# Nanobody substitutions against a tRNA methyltransferase

Target, a tRNA methyltransferase: MQSIDLRGVTCPTNFVMAKLKLEDIEVGTTVEFLLDDGEPVKNVPRSLKDEGHKLLGLQERDGYYVLTLEKGAE

Starting nanobody, numbered sequentially along the chain: DVQLVESGGGLVQAGGSLRLSCAASGFTLDDSLMYWGRQAPGKGREWVSGINDDSDPKAYASSVKGRFTISRDNAKNTLYLQMNNLKPEDTALYYCAKWDVGDSPNIYWGQGTQVTVSS

Computed backbone of the complex, before any changes:
């Protein structure tokens, strides 16, 4: 499972980075994103869902979150 | 309002099977993003398997793919995890979760059900 680390990147740059990374990933692929607490974990999952990706889970870790999703069609 | 109650855990020998259940109340399963997680002693929470709110898609952590199957029964408002070919490393507290994507990370967890796999 591919893991993409967005910690240390503020909104909206983190969302732009997520979109760019997902362009290189095949539809149907399960991917993880590491997100900071605060605005990133609030906004990035919603924005990716709005882009058509399928959210599968969110896990709290030590001071950050791991978002699991499946790459959706555009 | 939202409650998740896990059951079906227990002690099982390696190679064995268990079926976990997650009885949900306060919401309808087919309208919600649901997943199973687990937490082994002294470890962080690990995502195990998820099912999207429209029953497609389903996904599994690589460590359990091919052995575990997530499903739901909307008539009973219950989420299931069928676990086959269990291994000692599967020993953990298993919990189901409901995630409401919104302005904050609204995650609802049950208390969990213990699965212990002996060698």
């Amino acid at each position: 499972m591919q893991s993409i680390d967005l910690r240390g990147v503020t909104c909206p740059t983190n969302f732009v980075m997520a979109k760019l990374k997902l362009e290189d990933i095949e539809v149907g692929t399960t991917v993880e994103f590491l997100l900071d607490d605060g605005e990133p974990v609030k906004n990035v999952p919603r924005s990716l869902k709005d882009e058509g990706h399928k959210l599968l889970g969110l896990q709290e870790r030590d001071g950050y979150y791991v978002l699991t999703l499946e790459k959706g069609a555009e | 309002d939202v409650q998740l109650v896990e059951s079906g855990g227990g002690l099982v020998q390696a190679g064995g099977s268990l079926r976990l259940s997650c009885a949900a109340s306060g919401f309808t399963l087919d309208d919600s993003l649901m997943y199973w997680g687990r937490q082994a002693p002294g470890k962080g929470r690990e995502w195990v398997s998820g099912i999207n709110d429209d029953s497609d898609p389903k996904a599994y952590a690589s460590s359990v793919k091919g052995r575990f199957t997530i499903s739901r029964d909307n008539a009973k408002n219950t989420l299931y995890l069928q676990m086959n070919n269990l291994k000692p490393e599967d020993t953990a507290l298993y919990y189901c979760a409901k995630w409401d994507v919104g302005d904050s990370p609204n995650i609802y967890w049950g208390q969990g059900t213990q699965v212990t796999v002996s060698s």

All structures and binding outcomes here are computational predictions, and none has been measured.

## N52Y

In the binder's CDR2, N52 rests against target K54 and hydrogen-bonds to the backbone of L55. What does a tyrosine do here?

The calculation has no real preference, so the starting design remains the parent sequence, on which the next mutant is built. Y52 only grazes target K49 and L55, while binder W47 gains contact with target L56, which may offset the lost hydrogen bond.

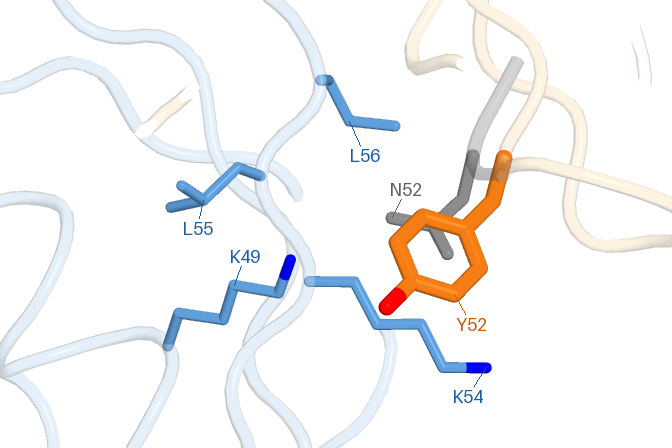
N52Y, with the old side chain gray, the new one orange, and target K49, K54, L55 and L56 blue. Only one of the repeated predictions is pictured each time, with dashes for its possible hydrogen bonds; the text follows the consensus of the predictions, so the two can differ.

## L33Y

Binder L33, in CDR1, lies against the target's strand residues L55 and L56. How does tyrosine compare?

This mutant is disfavored by the calculation. It cannot be placed reliably on the target, so its contacts are unknown. A long ring with a polar tip may fit the two leucines less well than a compact aliphatic group.

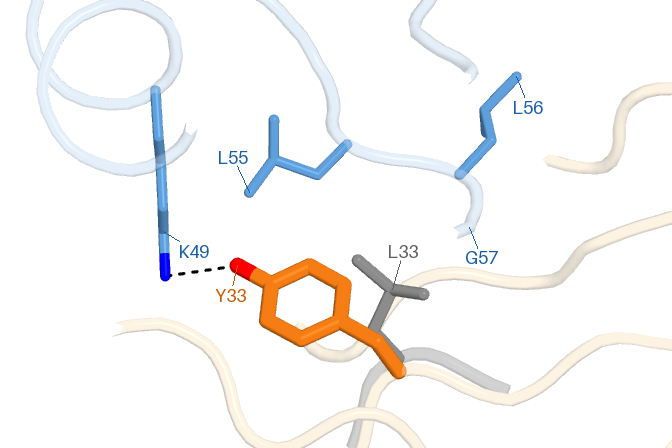
L33Y beside target K49, L55, L56 and G57.

## S104I

Binder S104, in CDR3, just brushes target K42. Does a hydrophobic isoleucine make a difference?

The mutant comes out about level with the parent sequence and is not kept. I104 settles against target V41 and K42, but this extra contact brings no clear predicted benefit.

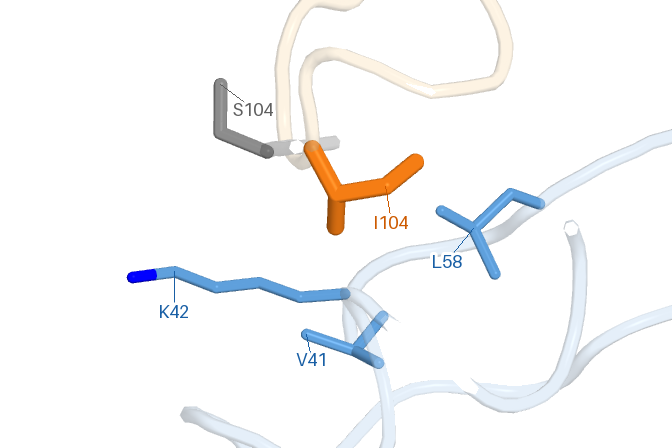
S104I with target V41, K42 and L58.

## W99L and V101Y

In the binder's CDR3, W99 spans target P45, L55, G57, L58 and L67, and V101 meets P45, R46 and L55. What happens when the first shrinks to leucine and the second grows to tyrosine?

The calculation disfavors the pair, and no dependable binding arrangement emerges. Leucine may leave part of the hydrophobic patch uncovered, or tyrosine may crowd its edge. This mutant cannot separate the two effects.

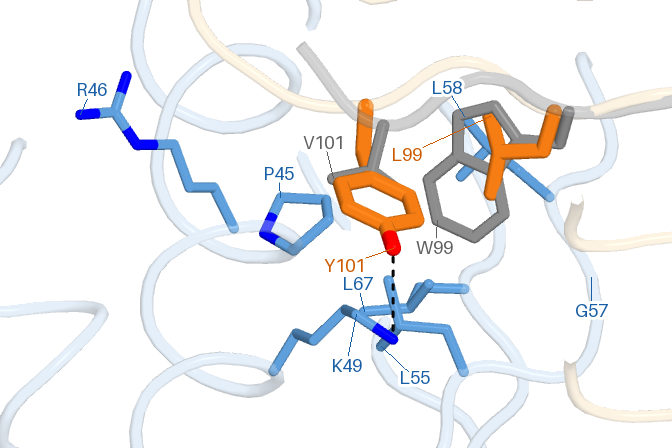
W99L and V101Y among target P45, R46, K49, L55, G57, L58 and L67.

## G50I

Binder G50, in CDR2, makes only slight contact with target L56. What follows from giving it an isoleucine side chain?

The substitution is disfavored, and the nanobody's position on the target becomes uncertain. Glycine has no side chain, so a plausible reading is that this spot lacks room for a branched one.

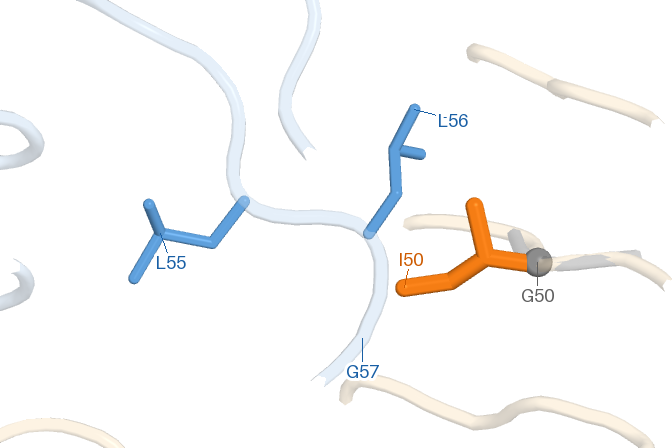
G50I laid onto the parent sequence's pose, near target L55, L56 and G57.

## W99K

Binder W99 covers the target patch of P45, L55, G57, L58 and L67. How does lysine fare in its place?

Lysine is disfavored by the calculation, which yields no trustworthy complex. A slender, charged side chain is probably a poor substitute for a broad indole ring on a nonpolar surface, where burying a charge is costly.

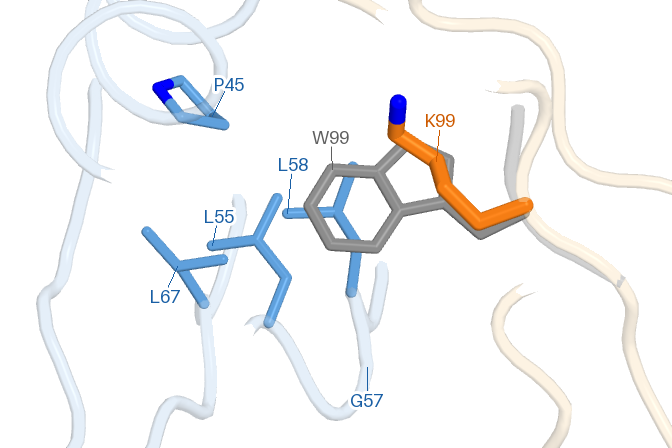
W99K laid onto the parent sequence's pose, with target P45, L55, G57, L58 and L67.

## N52R and D103S

Binder N52 contacts target K54 and the L55 backbone, while D103 in CDR3 skims target K42 and R46. What comes of arginine at the first position and serine at the second?

Together they are disfavored, with a placement too doubtful to read contacts from. Both make the binder more positive near basic target residues, so repulsion is a reasonable guess, though neither substitution is tested alone.

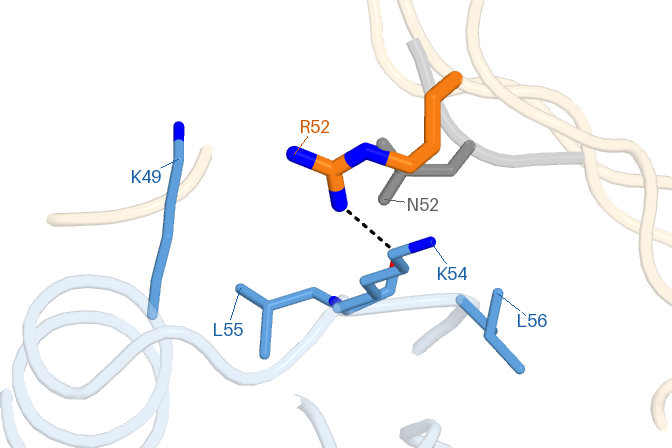
N52R near target K49, K54, L55 and L56.

## G50L and G102N

Two binder glycines touch the target lightly, G50 at L56 and G102, in CDR3, at K42 and R46. What if they become leucine and asparagine, respectively?

The calculation favors the parent sequence over this mutant, for which it finds no reliable fit. Crowding at position 50 would agree with G50I, but the asparagine's share is unknown.

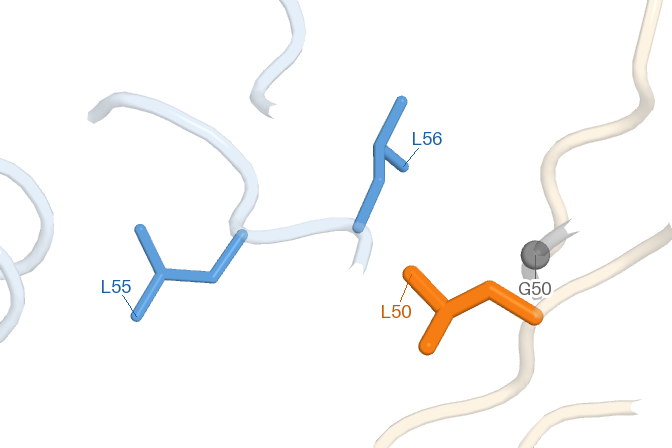
G50L beside target L55 and L56.

## G102E

Binder G102 sits at the fringe of target K42 and R46. How does glutamate do there?

G102E is favored by the calculation and enters the parent sequence. E102 only brushes target R46, so direct contacts do not explain the gain. Longer-range attraction between the carboxylate and this positively charged helix may contribute.

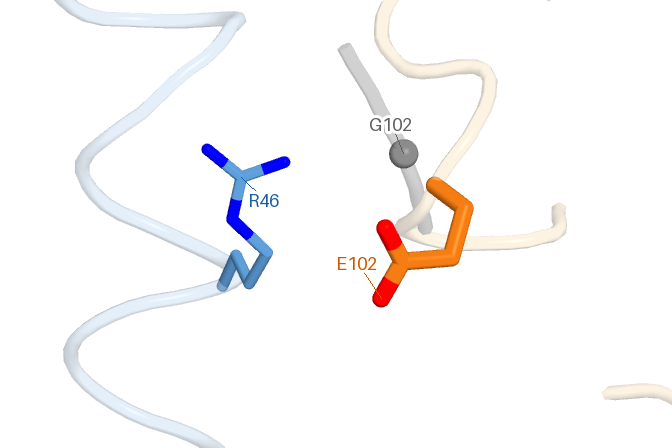
G102E with target R46.

## L33I and E102D

Binder L33 leans on target L55 and L56, and E102 grazes target R46. What is the effect of isoleucine at 33 together with the shorter aspartate at 102?

The calculation favors this mutant, and both substitutions are carried forward. I33 keeps both leucine contacts, D102 forms a salt bridge with target R46, and binder D53 gains another with target K49. The shorter acid may position its charge better, although isoleucine's different branching could also matter.

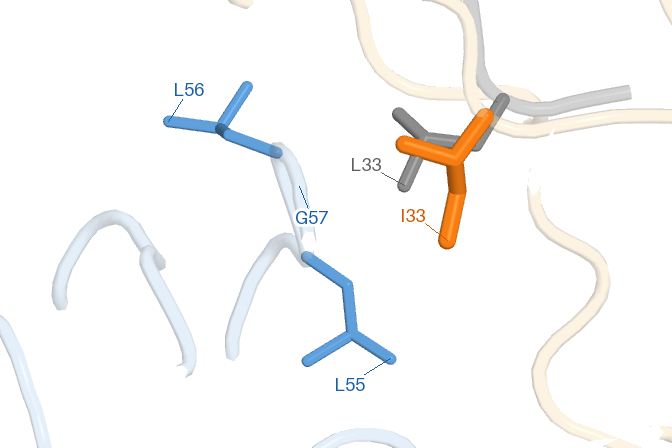
L33I against target L55, L56 and G57.

## P105A

Binder P105, in CDR3, nestles against target V41, K42 and Y65. What changes with alanine?

This substitution is disfavored. A105 makes no lasting target contact, and binder S104 loses its hydrogen bond to the target's V41 backbone. Proline's ring probably both fills this site and holds the loop in shape.

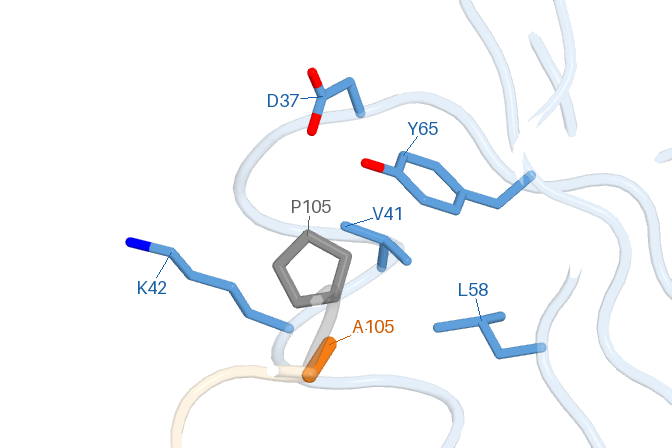
P105A with target D37, V41, K42, L58 and Y65.

## A59I

Binder A59, in CDR2, lightly touches target T30 and L56. Where does the larger isoleucine leave the design?

The parent sequence is favored over the mutant. I59 does sit more fully against T30 and L56, but binder W47 loses its hydrogen bond to the target's L56 backbone. The added bulk may disturb this neighboring interaction.

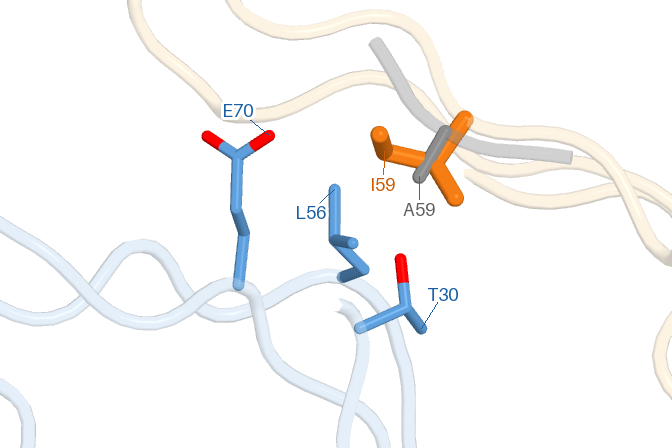
A59I near target T30, L56 and E70.

## Y35S and P105W

Binder Y35, in CDR1, lies over target G57 and hydrogen-bonds to the L58 backbone, while P105 meets target V41, K42 and Y65. How do serine at 35 and tryptophan at 105 perform together?

The combination is disfavored by the calculation. W105 keeps proline's partners, adds target L58 and hydrogen-bonds to the V41 backbone, and binder D102 gains a salt bridge with target K49. However, S35 merely skims target L56, G57 and Q59, and the hydrogen bonds from binder Y35 and S104 are gone. Losing tyrosine may outweigh the gains, but losing proline could cost something too.

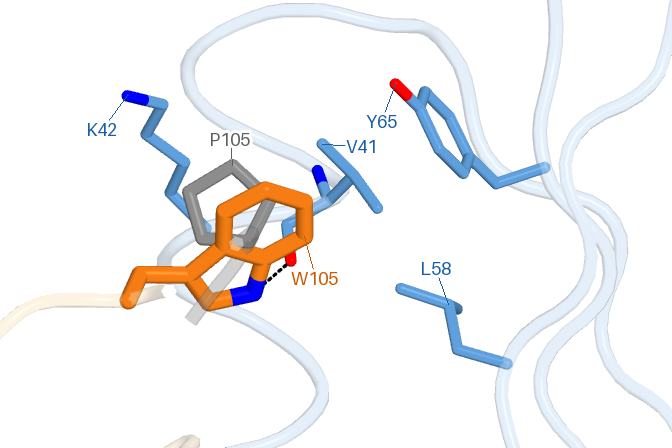
P105W with target V41, K42, L58 and Y65, the old binder laid onto the new pose.

## P57A and V101L

Binder P57, in CDR2, touches target K54, and V101 now contacts target P45, R46, K49 and L55. What results from alanine at 57 and leucine at 101?

This pair is favored and becomes the parent sequence. Both positions keep their partners, and the contacts change elsewhere. Binder D56 forms a salt bridge with target K54, while target Q59 gains contact with binder Y35 and a hydrogen bond from the W47 backbone. Binder N52 loses its bond to the target's L55 backbone. A more pliable CDR2 or a fuller fit at 101 might let the nanobody reseat, but neither can be credited alone.

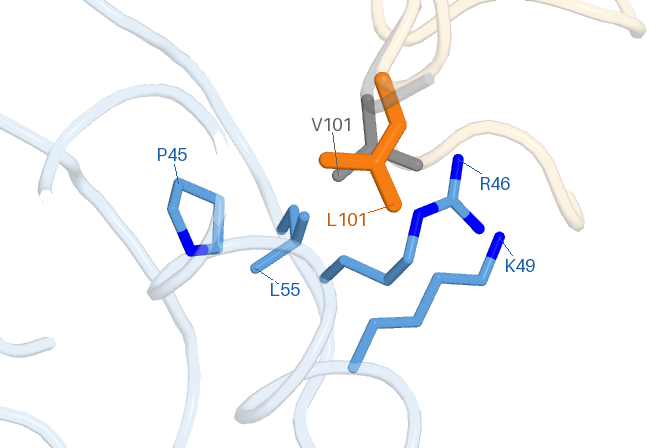
V101L among target P45, R46, K49 and L55.

## D53R and P105F

Binder D53, in CDR2, forms a salt bridge with target K49, and P105 rests on target V41, K42 and Y65. What do arginine at 53 and phenylalanine at 105 bring?

The calculation strongly disfavors them. R53 puts a positive charge close to target K49, and F105 exchanges target Y65 for L58. The binder's D102 salt bridge and its Y35 and W47 contacts with target Q59 also disappear. Charge reversal is a likely contributor, though its effect cannot be separated from that of replacing proline.

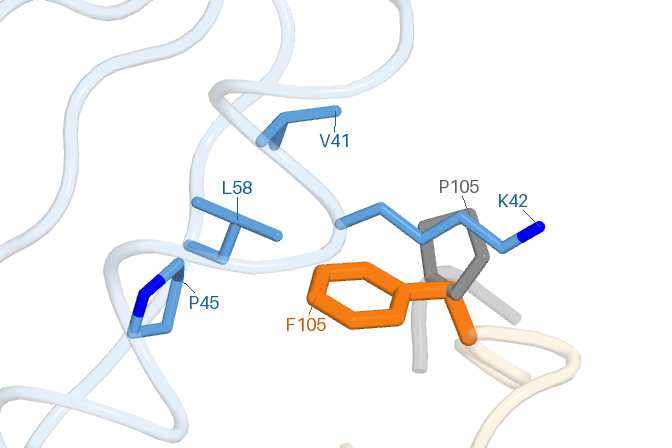
P105F with target V41, K42, P45 and L58, the old binder laid onto the new pose.

## L29M and N106L

Neither binder L29 in CDR1 nor N106 in CDR3 contacts the target consistently. Do methionine at 29 and leucine at 106 shift the balance?

The mutant is neither favored nor disfavored, so the parent sequence stays. M29 still has no stable contact, while L106 reaches target V41. That gain may be canceled by losses: binder L101 leaves target P45, and the hydrogen bonds from binder W47 to target Q59 and from binder S104 to target V41 vanish.

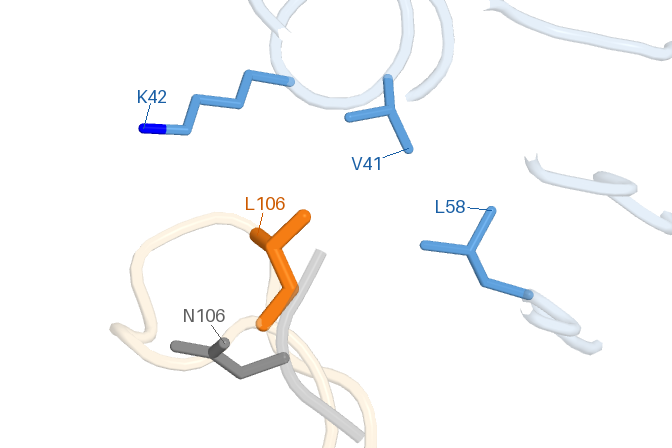
N106L near target V41, K42 and L58.

## The resulting design

The best design in the series carries L33I, P57A, V101L and G102D. The calculation strongly favors it over the start, and its predicted interface is moderately confident.

Its sequence: DVQLVESGGGLVQAGGSLRLSCAASGFTLDDSIMYWGRQAPGKGREWVSGINDDSDAKAYASSVKGRFTISRDNAKNTLYLQMNNLKPEDTALYYCAKWDLDDSPNIYWGQGTQVTVSS

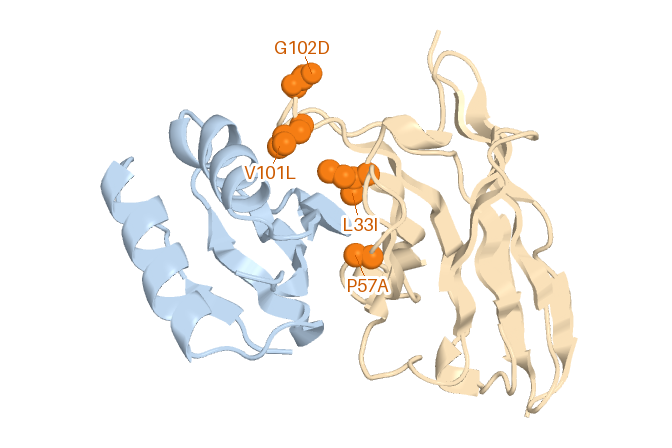
The whole final complex, with the target pale blue, the binder pale orange and the side chains that differ from the start as orange spheres.

## What this target wants from a binder

The predictions favor hydrophobic cover over the target's L55 to L58 strand and nearby P45. The binder supplies a broad aromatic ring at W99, aliphatic side chains at I33, L101 and I107, and proline at 105 against target V41, K42 and Y65. Binder Y35 and W47 combine aromatic surfaces with hydrogen bonds to the strand's backbone.

Around this core, the favored designs set acids opposite the target's basic residues: binder D53 with K49, D56 with K54 and D102 with R46.

The predictions argue against bulky side chains at binder positions 50 and 59, tyrosine at 33, and replacing W99 or P105. On evidence from paired substitutions only, they also discourage shrinking Y35 and placing arginine at 52 or 53. Added contact alone, as at 104 or 106, is not enough to improve predicted binding.